Reading a nanobody interface on a UPF0033 protein

The surface this nanobody covers is mostly helical, with exposed leucines and a valine lying among charged aspartate and lysine side chains. It belongs to the target, a UPF0033 domain-containing protein from Cycloclasticus. Every structure here, and every gain, loss or tie, is computed rather than measured.

Target sequence: MKYDITLDAKGLNCPLPLLRLKQQLQKSSPGDIIKMLATDPASHLDVGVFIDKSNHQMLRHERDDDIQCFYIKVAD

Starting nanobody: QLQLVESGGGLVQAGGSMRLSCAASGTISDYIVGWHRQAPGKQRELVAKIYRKYTYYDDSVKGRFTISRDNTKNTVYLQMNSLKVEDTAVYYCAAVESVMLEFEYWGQGTQVTVSS

Structure prediction before any mutation:
């Protein structure tokens, strides 16, 4: 899937992956697609809650072994 | 003020199954609901949590416990299979609106005792 920004949050535990995502969103442009990588098992729920309560959009979530990949579209 | 009431606890033999229920006094669709447990002499620990379709499980229960919810009944369930003596604890239901906050609303707890 095409994306504009990579956010590497592998090896970080709650709440750090979500804090890194919030920081990246503040400096991203509307329509950018962020590819976020995380290894914390709680990240799927944590990121899901945050995006669902925001105007941003979760485009895709993939899991390969211990690594989760989120594709997030930045809201207008 | 959201109120939570747990039910379904009791005595069960090791290897057995039990389902806990957490009934909420209001709509829980926008809440993160978690099951926690506290064994005698131990700190309370998160067992599982659910937000809409998203779930999380502690490694100690993964594959044996399933958290689910019924939005029409404002109820969250914990299905516990392949129970072990180590699962003996008081189980608490809790809810919070944000991943950045500690759980805010708590039930009174239900005892689960697993005998060998």
């Amino acid at each position: 899937m095409k994306y504009d920004i990579t956010l590497d949050a592998k090896g970080l535990n709650c709440p750090l992956p979500l804090l890194r995502l919030k920081q990246q969103l503040q400096k991203s442009s509307p329509g950018d697609i962020i590819k976020m990588l995380a290894t914390d098992p709680a990240s799927h729920l944590d990121v899901g809650v945050f995006i669902d309560k925001s105007n941003h959009q979760m485009l895709r979530h993939e899991r390969d072994d211990d690594i989760q990949c989120f594709y997030i579209k930045v809201a207008d | 003020q959201l109120q939570l009431v747990e039910s379904g606890g009791g005595l069960v033999q090791a290897g057995g199954s039990m389902r806990l229920s957490c009934a909420a006094s209001g709509t829980i669709s926008d809440y993160i609901v978690g099951w926690h447990r506290q064994a005698p002499g131990k700190q309370r620990e998160l067992v599982a949590k659910i937000y809409r379709k998203y779930t999380y499980y502690d490694d100690s229960v993964k594959g044996r416990f399933t958290i689910s919810r019924d939005n029409t009944k404002n109820t969250v369930y914990l299905q516990m299979n392949s129970l072990k003596v180590e699962d003996t604890a008081v189980y608490y239901c809790a809810a919070v609106e944000s991943v950045m906050l500690e759980f805010e609303y708590w039930g009174q707890g239900t005892q689960v005792t697993v005998s060998s």

Numbering is sequential along each chain and follows no antibody scheme. Each mutant is made from the best design so far, called the incumbent, and is compared with it. A mutation is carried forward only if its mutant comes out ahead.

Q: The binder's Tyr51, in the CDR2 loop, lies against target Leu45, Val49, Asp52 and Lys53 and forms a hydrogen bond with Asp52. What does Y51E do?

A: The mutant comes out far behind in the prediction, with no reliable placement on the target. Glutamate removes the aromatic ring and would put a negative charge near target Asp52, both plausible reasons.

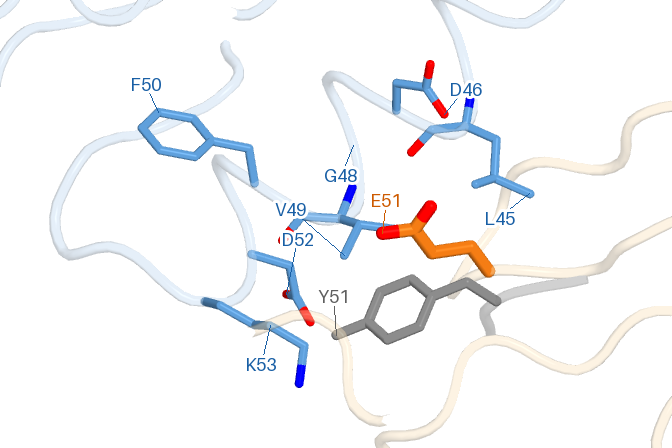
Y51E is laid onto the incumbent's pose near target Leu45, Val49, Asp52 and Lys53, with the old side chain gray, the new one orange and target residues blue. Each close-up shows one of several predicted models, with close polar atoms joined by dashes; the text counts only contacts that most of the models share.

Q: In CDR3, the binder's Val99 sits against target Leu18, Asp46 and Val49. How does V99Y fare?

A: The prediction puts it far behind, and no trustworthy bound arrangement emerges. Tyrosine is much larger than valine, so its ring may simply lack room.

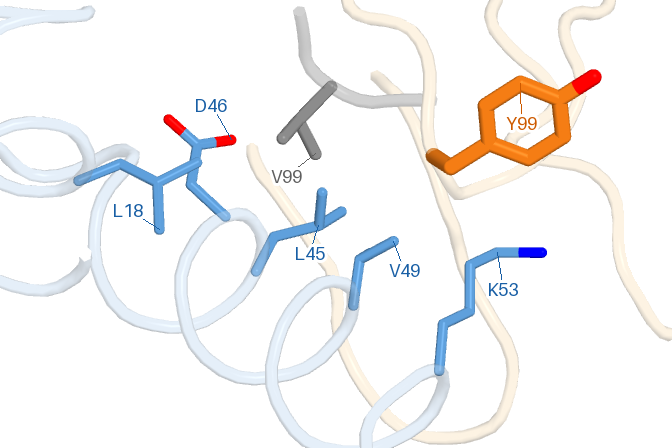
V99Y is overlaid on the incumbent's pose beside target Leu18, Asp46 and Val49.

Q: V99R puts a positive charge at the same binder position, where valine touches target Asp46 as well as Leu18 and Val49. What follows?

A: This mutant also comes out far behind, and its position on the target is uncertain. Arginine can pair with aspartate in principle, but a long, charged side chain probably suits this compact, partly hydrophobic spot poorly.

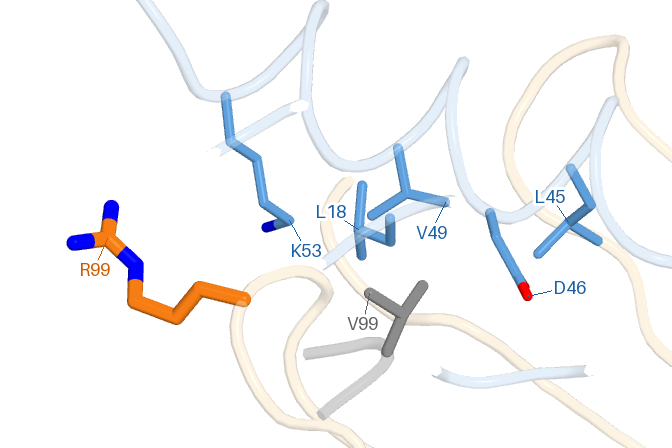
V99R is superimposed on the incumbent's pose near target Leu18, Asp46 and Val49.

Q: Next along CDR3, the binder's Met100 touches target Pro15, Leu18 and Leu19. Where does M100F land?

A: It comes out ahead in the prediction and becomes the incumbent. Phe100 keeps both leucines as neighbors and trades Pro15 for target Phe50. A flat, rigid ring likely covers this hydrophobic patch better than flexible methionine does.

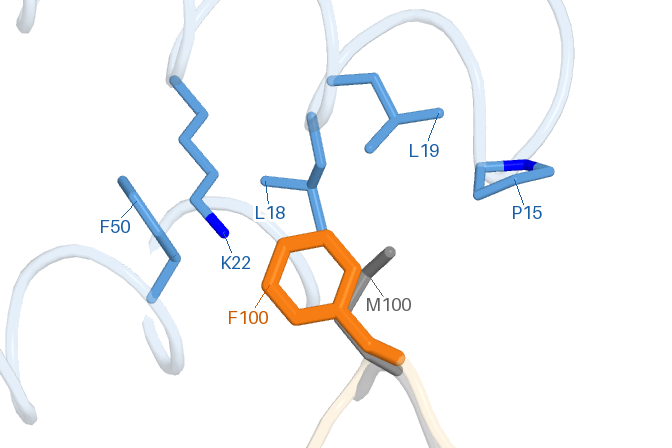
M100F is shown with target Pro15, Leu18, Leu19 and Phe50.

Q: The binder's Tyr54, in CDR2, rests on target His44, Leu45 and Gly48. What happens with Y54H?

A: The mutant falls far behind in the prediction. His54 keeps Leu45 and Gly48, loses His44 and forms a hydrogen bond with target Asp52. Meanwhile Asp52 loses its hydrogen bond to binder Tyr51 and its salt bridge to binder Arg52. That disruption may outweigh the new contacts, which also include binder Tyr56 with target Leu45 and binder Phe100 with target Lys22.

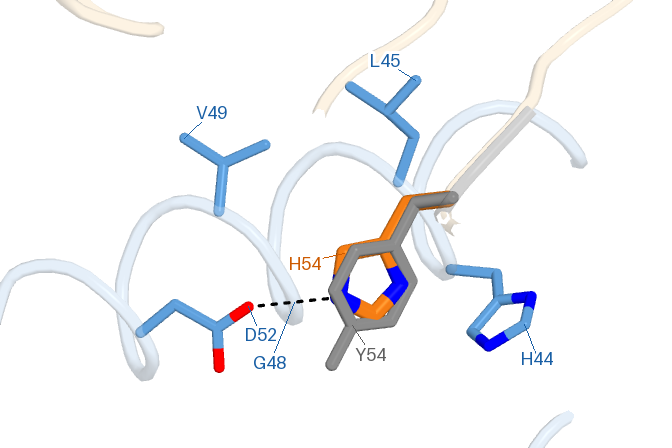
Y54H appears beside target His44, Leu45, Gly48 and Asp52.

Q: The binder's Phe100 now meets target Leu18, Leu19 and Phe50. How does F100A compare?

A: It comes out behind the incumbent. Alanine makes no consistent contact with the target, presumably because a methyl group cannot reach the patch that both methionine and phenylalanine touch.

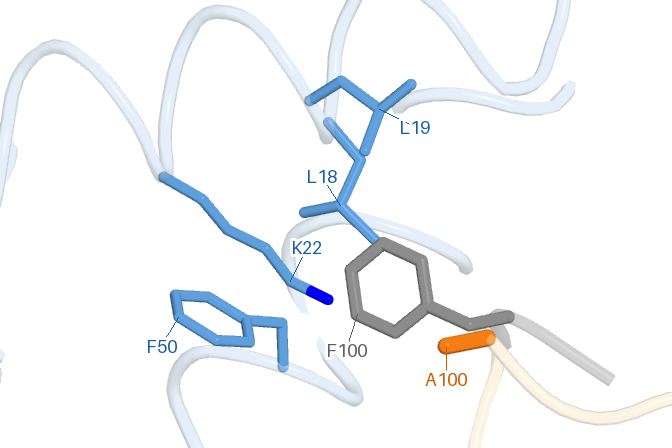
F100A is drawn with target Leu18, Leu19, Lys22 and Phe50.

Q: The binder's Ile50, in CDR2, only grazes target Leu45. What is the effect of I50M?

A: In the prediction it ends up far behind, without a dependable placement on the target. So faint a contact does not explain the result. Ile50 may help support the loop, whose adjacent Lys49 and Tyr51 both engage the target.

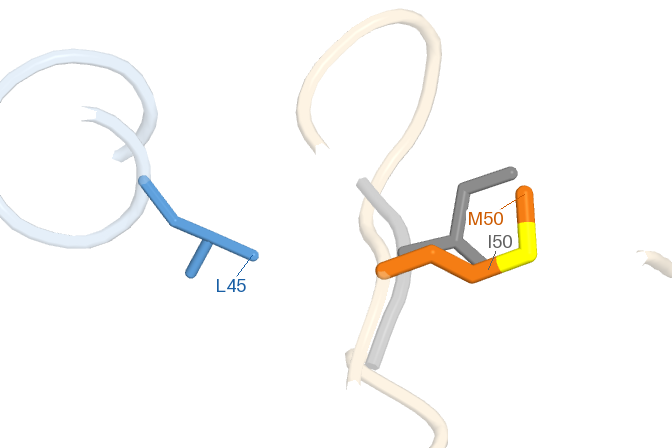
I50M is shown near target Leu45.

Q: The binder's Arg52, in CDR2, forms a salt bridge with the target's Asp52. What does R52K bring?

A: The mutant comes out ahead, so the incumbent now carries M100F and R52K. Lysine preserves the salt bridge and also nestles against the aspartate. Its shorter side chain and smaller charged group may fit the spacing more comfortably.

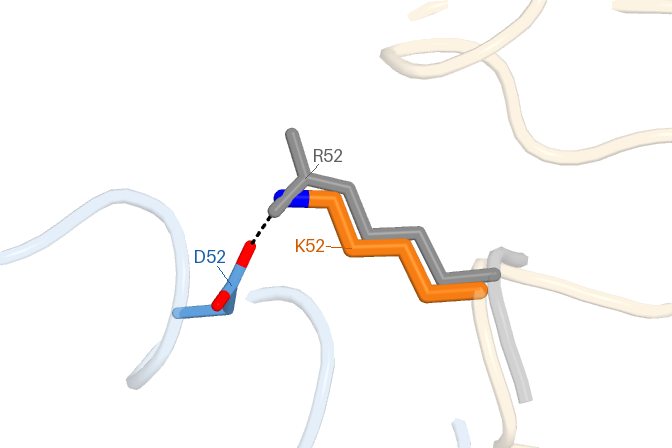
R52K is shown with target Asp52.

Q: Y54S puts serine where the binder's tyrosine lies across target His44, Leu45 and Gly48. How does this mutant do?

A: The prediction places it behind. Ser54 touches only Leu45, and binder Lys52 loses its close packing against target Asp52. Together with the histidine result, this suggests that tyrosine's reach along the helix is useful, since neither smaller residue retains His44.

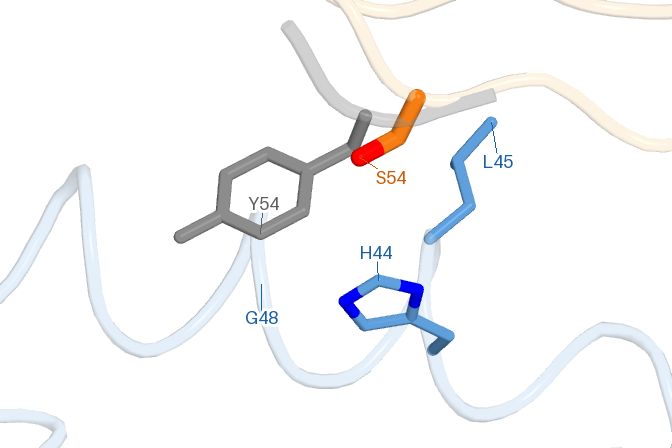
Y54S appears with target His44, Leu45 and Gly48.

Q: The binder's Tyr51 touches target Leu45, Val49 and Lys53 while hydrogen bonding to the acidic Asp52. What comes of Y51R?

A: It comes out far behind, and the prediction yields no convincing complex. With both a negative and a positive replacement trailing, the likelier problem is the loss of tyrosine's fit against the helix, whatever the sign of the charge.

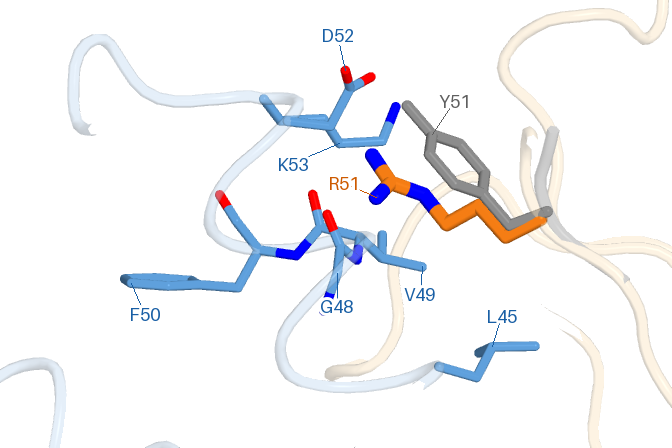
Y51R is laid onto the incumbent's pose near target Leu45, Val49, Asp52 and Lys53.

Q: V99I adds one carbon to the binder's valine, which contacts target Leu18, Asp46 and Val49. Which way does the prediction go?

A: This mutant comes out behind. Ile99 retains Asp46 but loses the hydrophobic partners Leu18 and Val49. Even a little extra length seems to keep the side chain from seating well, in line with the larger setbacks for tyrosine and arginine.

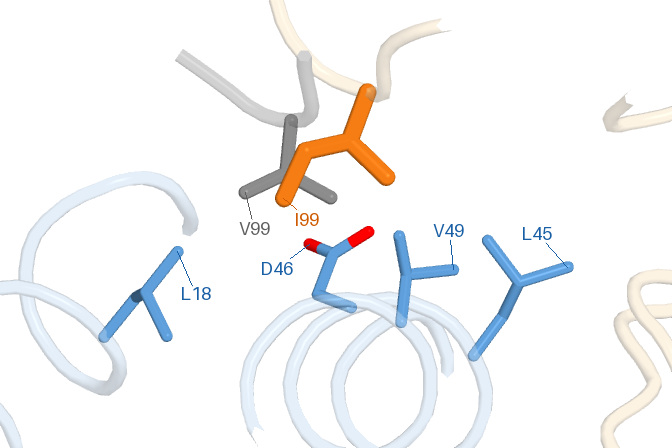
V99I is drawn among target Leu18, Leu45, Asp46 and Val49.

Q: In the incumbent, Tyr56 of CDR2 covers target Pro41, Ala42 and Leu45. What does Y56A change?

A: It leaves the mutant behind in the prediction. Ala56 still touches Leu45 but no longer reaches Pro41 or Ala42, so the ring probably contributes by covering this end of the site.

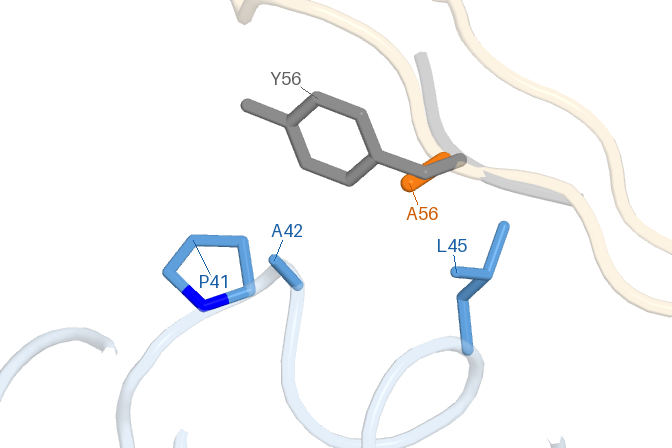
Y56A is shown beside target Pro41, Ala42 and Leu45.

Q: Y51W offers a different aromatic ring where the binder's tyrosine meets target Leu45, Val49, Asp52 and Lys53. How does it compare?

A: Tryptophan comes out far behind. It stays against Val49, Asp52 and Lys53 but gives up Leu45 and the hydrogen bond to Asp52. The backbone hydrogen bond between binder Asp30 and target Lys53 also disappears, as does the packing of binder Lys52 against target Asp52. The bulkier ring appears to unsettle its neighbors.

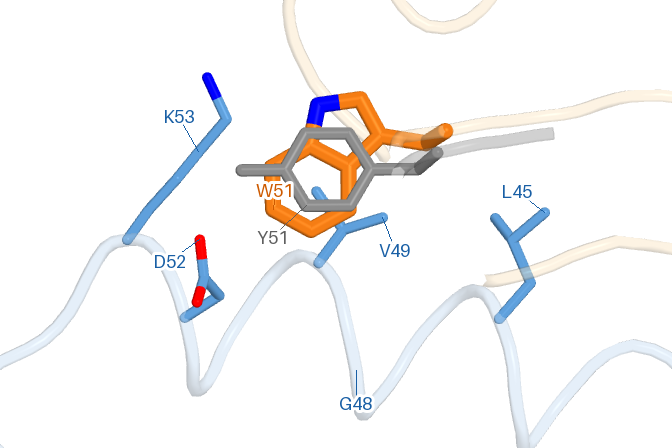
Y51W appears with target Leu45, Val49, Asp52 and Lys53.

Q: In CDR1, the binder's Ile32 leans on target Val49. What happens when I32L swaps it for its isomer?

A: The mutant lands behind in the prediction. Leu32 touches target Leu45 instead of Val49. Size and hydrophobicity hardly change, which suggests that the position of the branch matters for reaching Val49.

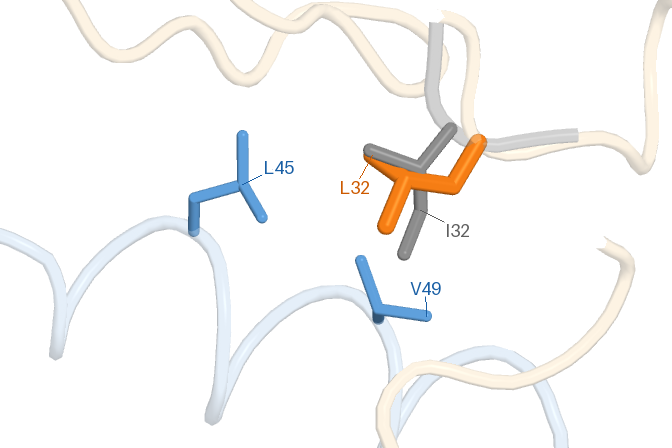
I32L is drawn with target Leu45 and Val49.

Q: V99P introduces proline into CDR3, where the binder's valine adjoins target Leu18, Asp46 and Val49. What is the result?

A: Proline comes out ahead in the prediction, and V99P joins M100F and R52K in the incumbent. Pro99 keeps all of valine's partners and adds target Phe50, while binder Ile32 gains target Leu45. The compact ring probably fits where longer side chains do not, and it may also steady the loop by restricting the backbone.

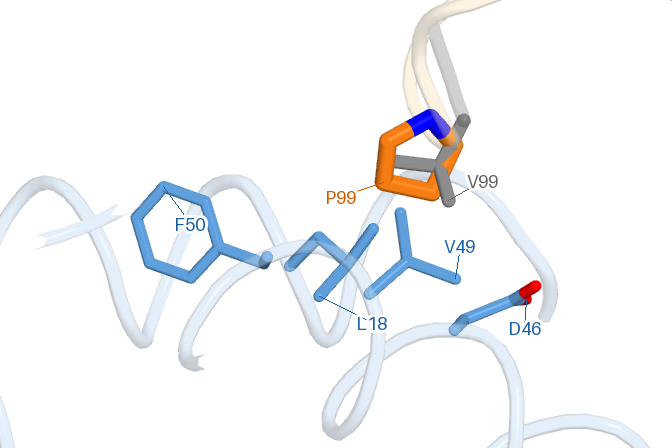
V99P is shown among target Leu18, Asp46, Val49 and Phe50.

Q: The binder's Tyr51 still spans target Leu45, Val49, Asp52 and Lys53, with a hydrogen bond to Asp52. How does Y51H, with its smaller polar ring, fare?

A: It finishes far behind the incumbent. His51 touches only Val49. Binder Lys52 also loses its salt bridge to target Asp52, and binder Glu97 its backbone hydrogen bond to target Lys53. Histidine seems too short to stand in for tyrosine and keep the surrounding polar contacts aligned.

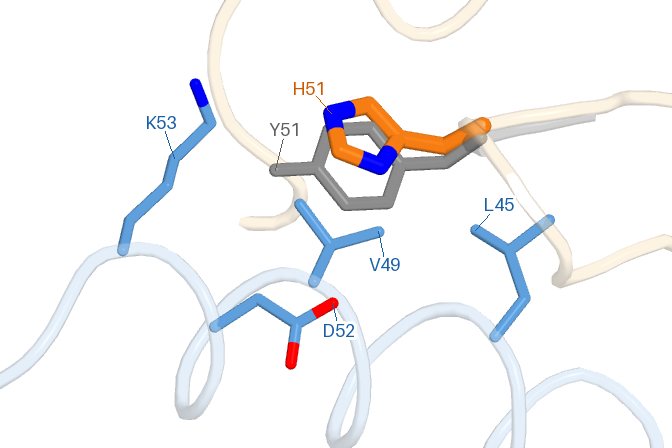
Y51H is drawn beside target Leu45, Val49, Asp52 and Lys53.

Q: The same tyrosine's target neighbors include hydrophobic Leu45 and Val49 alongside Asp52 and Lys53. What about the purely hydrophobic Y51I?

A: The prediction puts it far behind and cannot place it reliably on the target. Hydrophobicity alone is apparently insufficient, as isoleucine offers neither tyrosine's broad ring nor its hydroxyl.

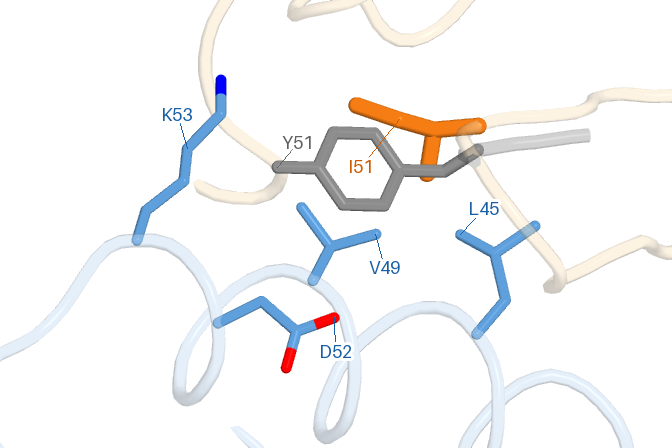
Y51I is shown with target Leu45, Val49, Asp52 and Lys53.

Q: The binder's Asp30, in CDR1, makes a backbone hydrogen bond with target Lys53. What does removing its charge through D30N do?

A: The mutant comes out about level in the prediction, so the incumbent keeps Asp30. Asn30 makes the same hydrogen bond. Because the contact runs through the backbone, the side chain's charge probably matters little.

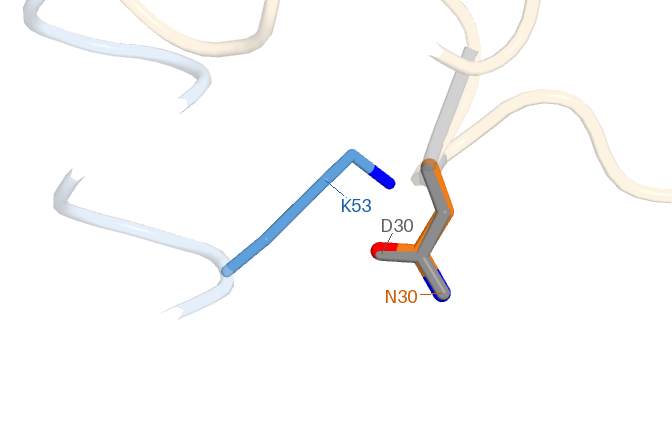
D30N appears near target Lys53.

Q: The binder's Glu97, in CDR3, also forms a backbone hydrogen bond with target Lys53. Where does E97G stand?

A: It roughly ties with the incumbent, and Glu97 stays. Gly97 merely brushes Lys53, without the hydrogen bond. This suggests that neither that bond nor the glutamate side chain adds much to predicted binding.

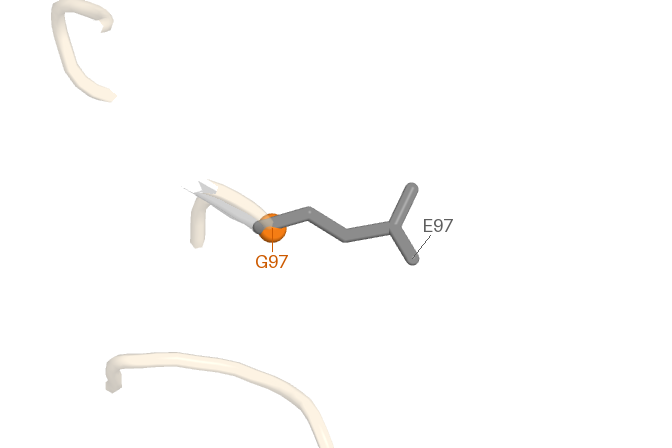
E97G is shown with no target residue close enough to be drawn.

The best design of the series carries R52K, V99P and M100F. It comes out far ahead of the starting nanobody in the prediction, and its interface is modelled with confidence.

Final sequence: QLQLVESGGGLVQAGGSMRLSCAASGTISDYIVGWHRQAPGKQRELVAKIYKKYTYYDDSVKGRFTISRDNTKNTVYLQMNSLKVEDTAVYYCAAVESPFLEFEYWGQGTQVTVSS

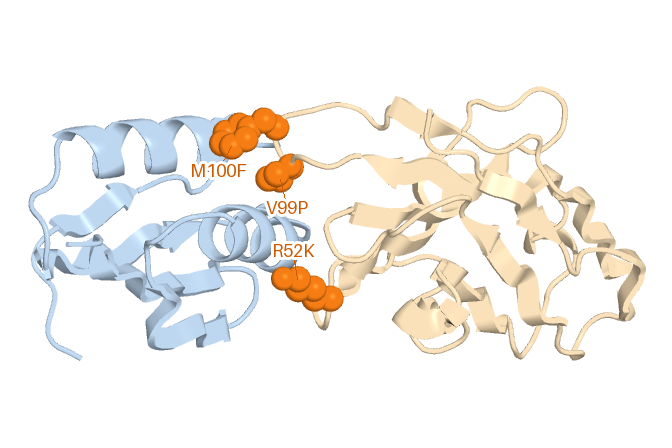
The whole final complex shows the target in pale blue, the binder in pale orange and the side chains that differ from the start as orange spheres.

The predictions favor a binder that lays CDR2 tyrosines along the target from Pro41 to Lys53. Binder Tyr51 is central, combining a ring against target Leu45 and Val49 with a hydrogen bond to Asp52. Binder Tyr54 covers target His44, Leu45 and Gly48, and binder Tyr56 extends the contact to Pro41 and Ala42. Positive side chains meet the target's aspartates: lysine is preferred to arginine at binder position 52, and binder Lys49, which is not varied here, pairs with target Asp46.

In CDR3, the predictions favor compact proline at position 99, against target Leu18, Asp46, Val49 and Phe50, followed by a large hydrophobic ring at 100, against target Leu18, Leu19, Lys22 and Phe50. The changes to avoid in the binder are replacing Tyr51, going larger than valine at 99, and shrinking the rings at 54, 56 or 100. Isoleucine is preferred at 32 and 50 even over the similar residues tried, while positions 30 and 97 each tolerate losing their negative charge.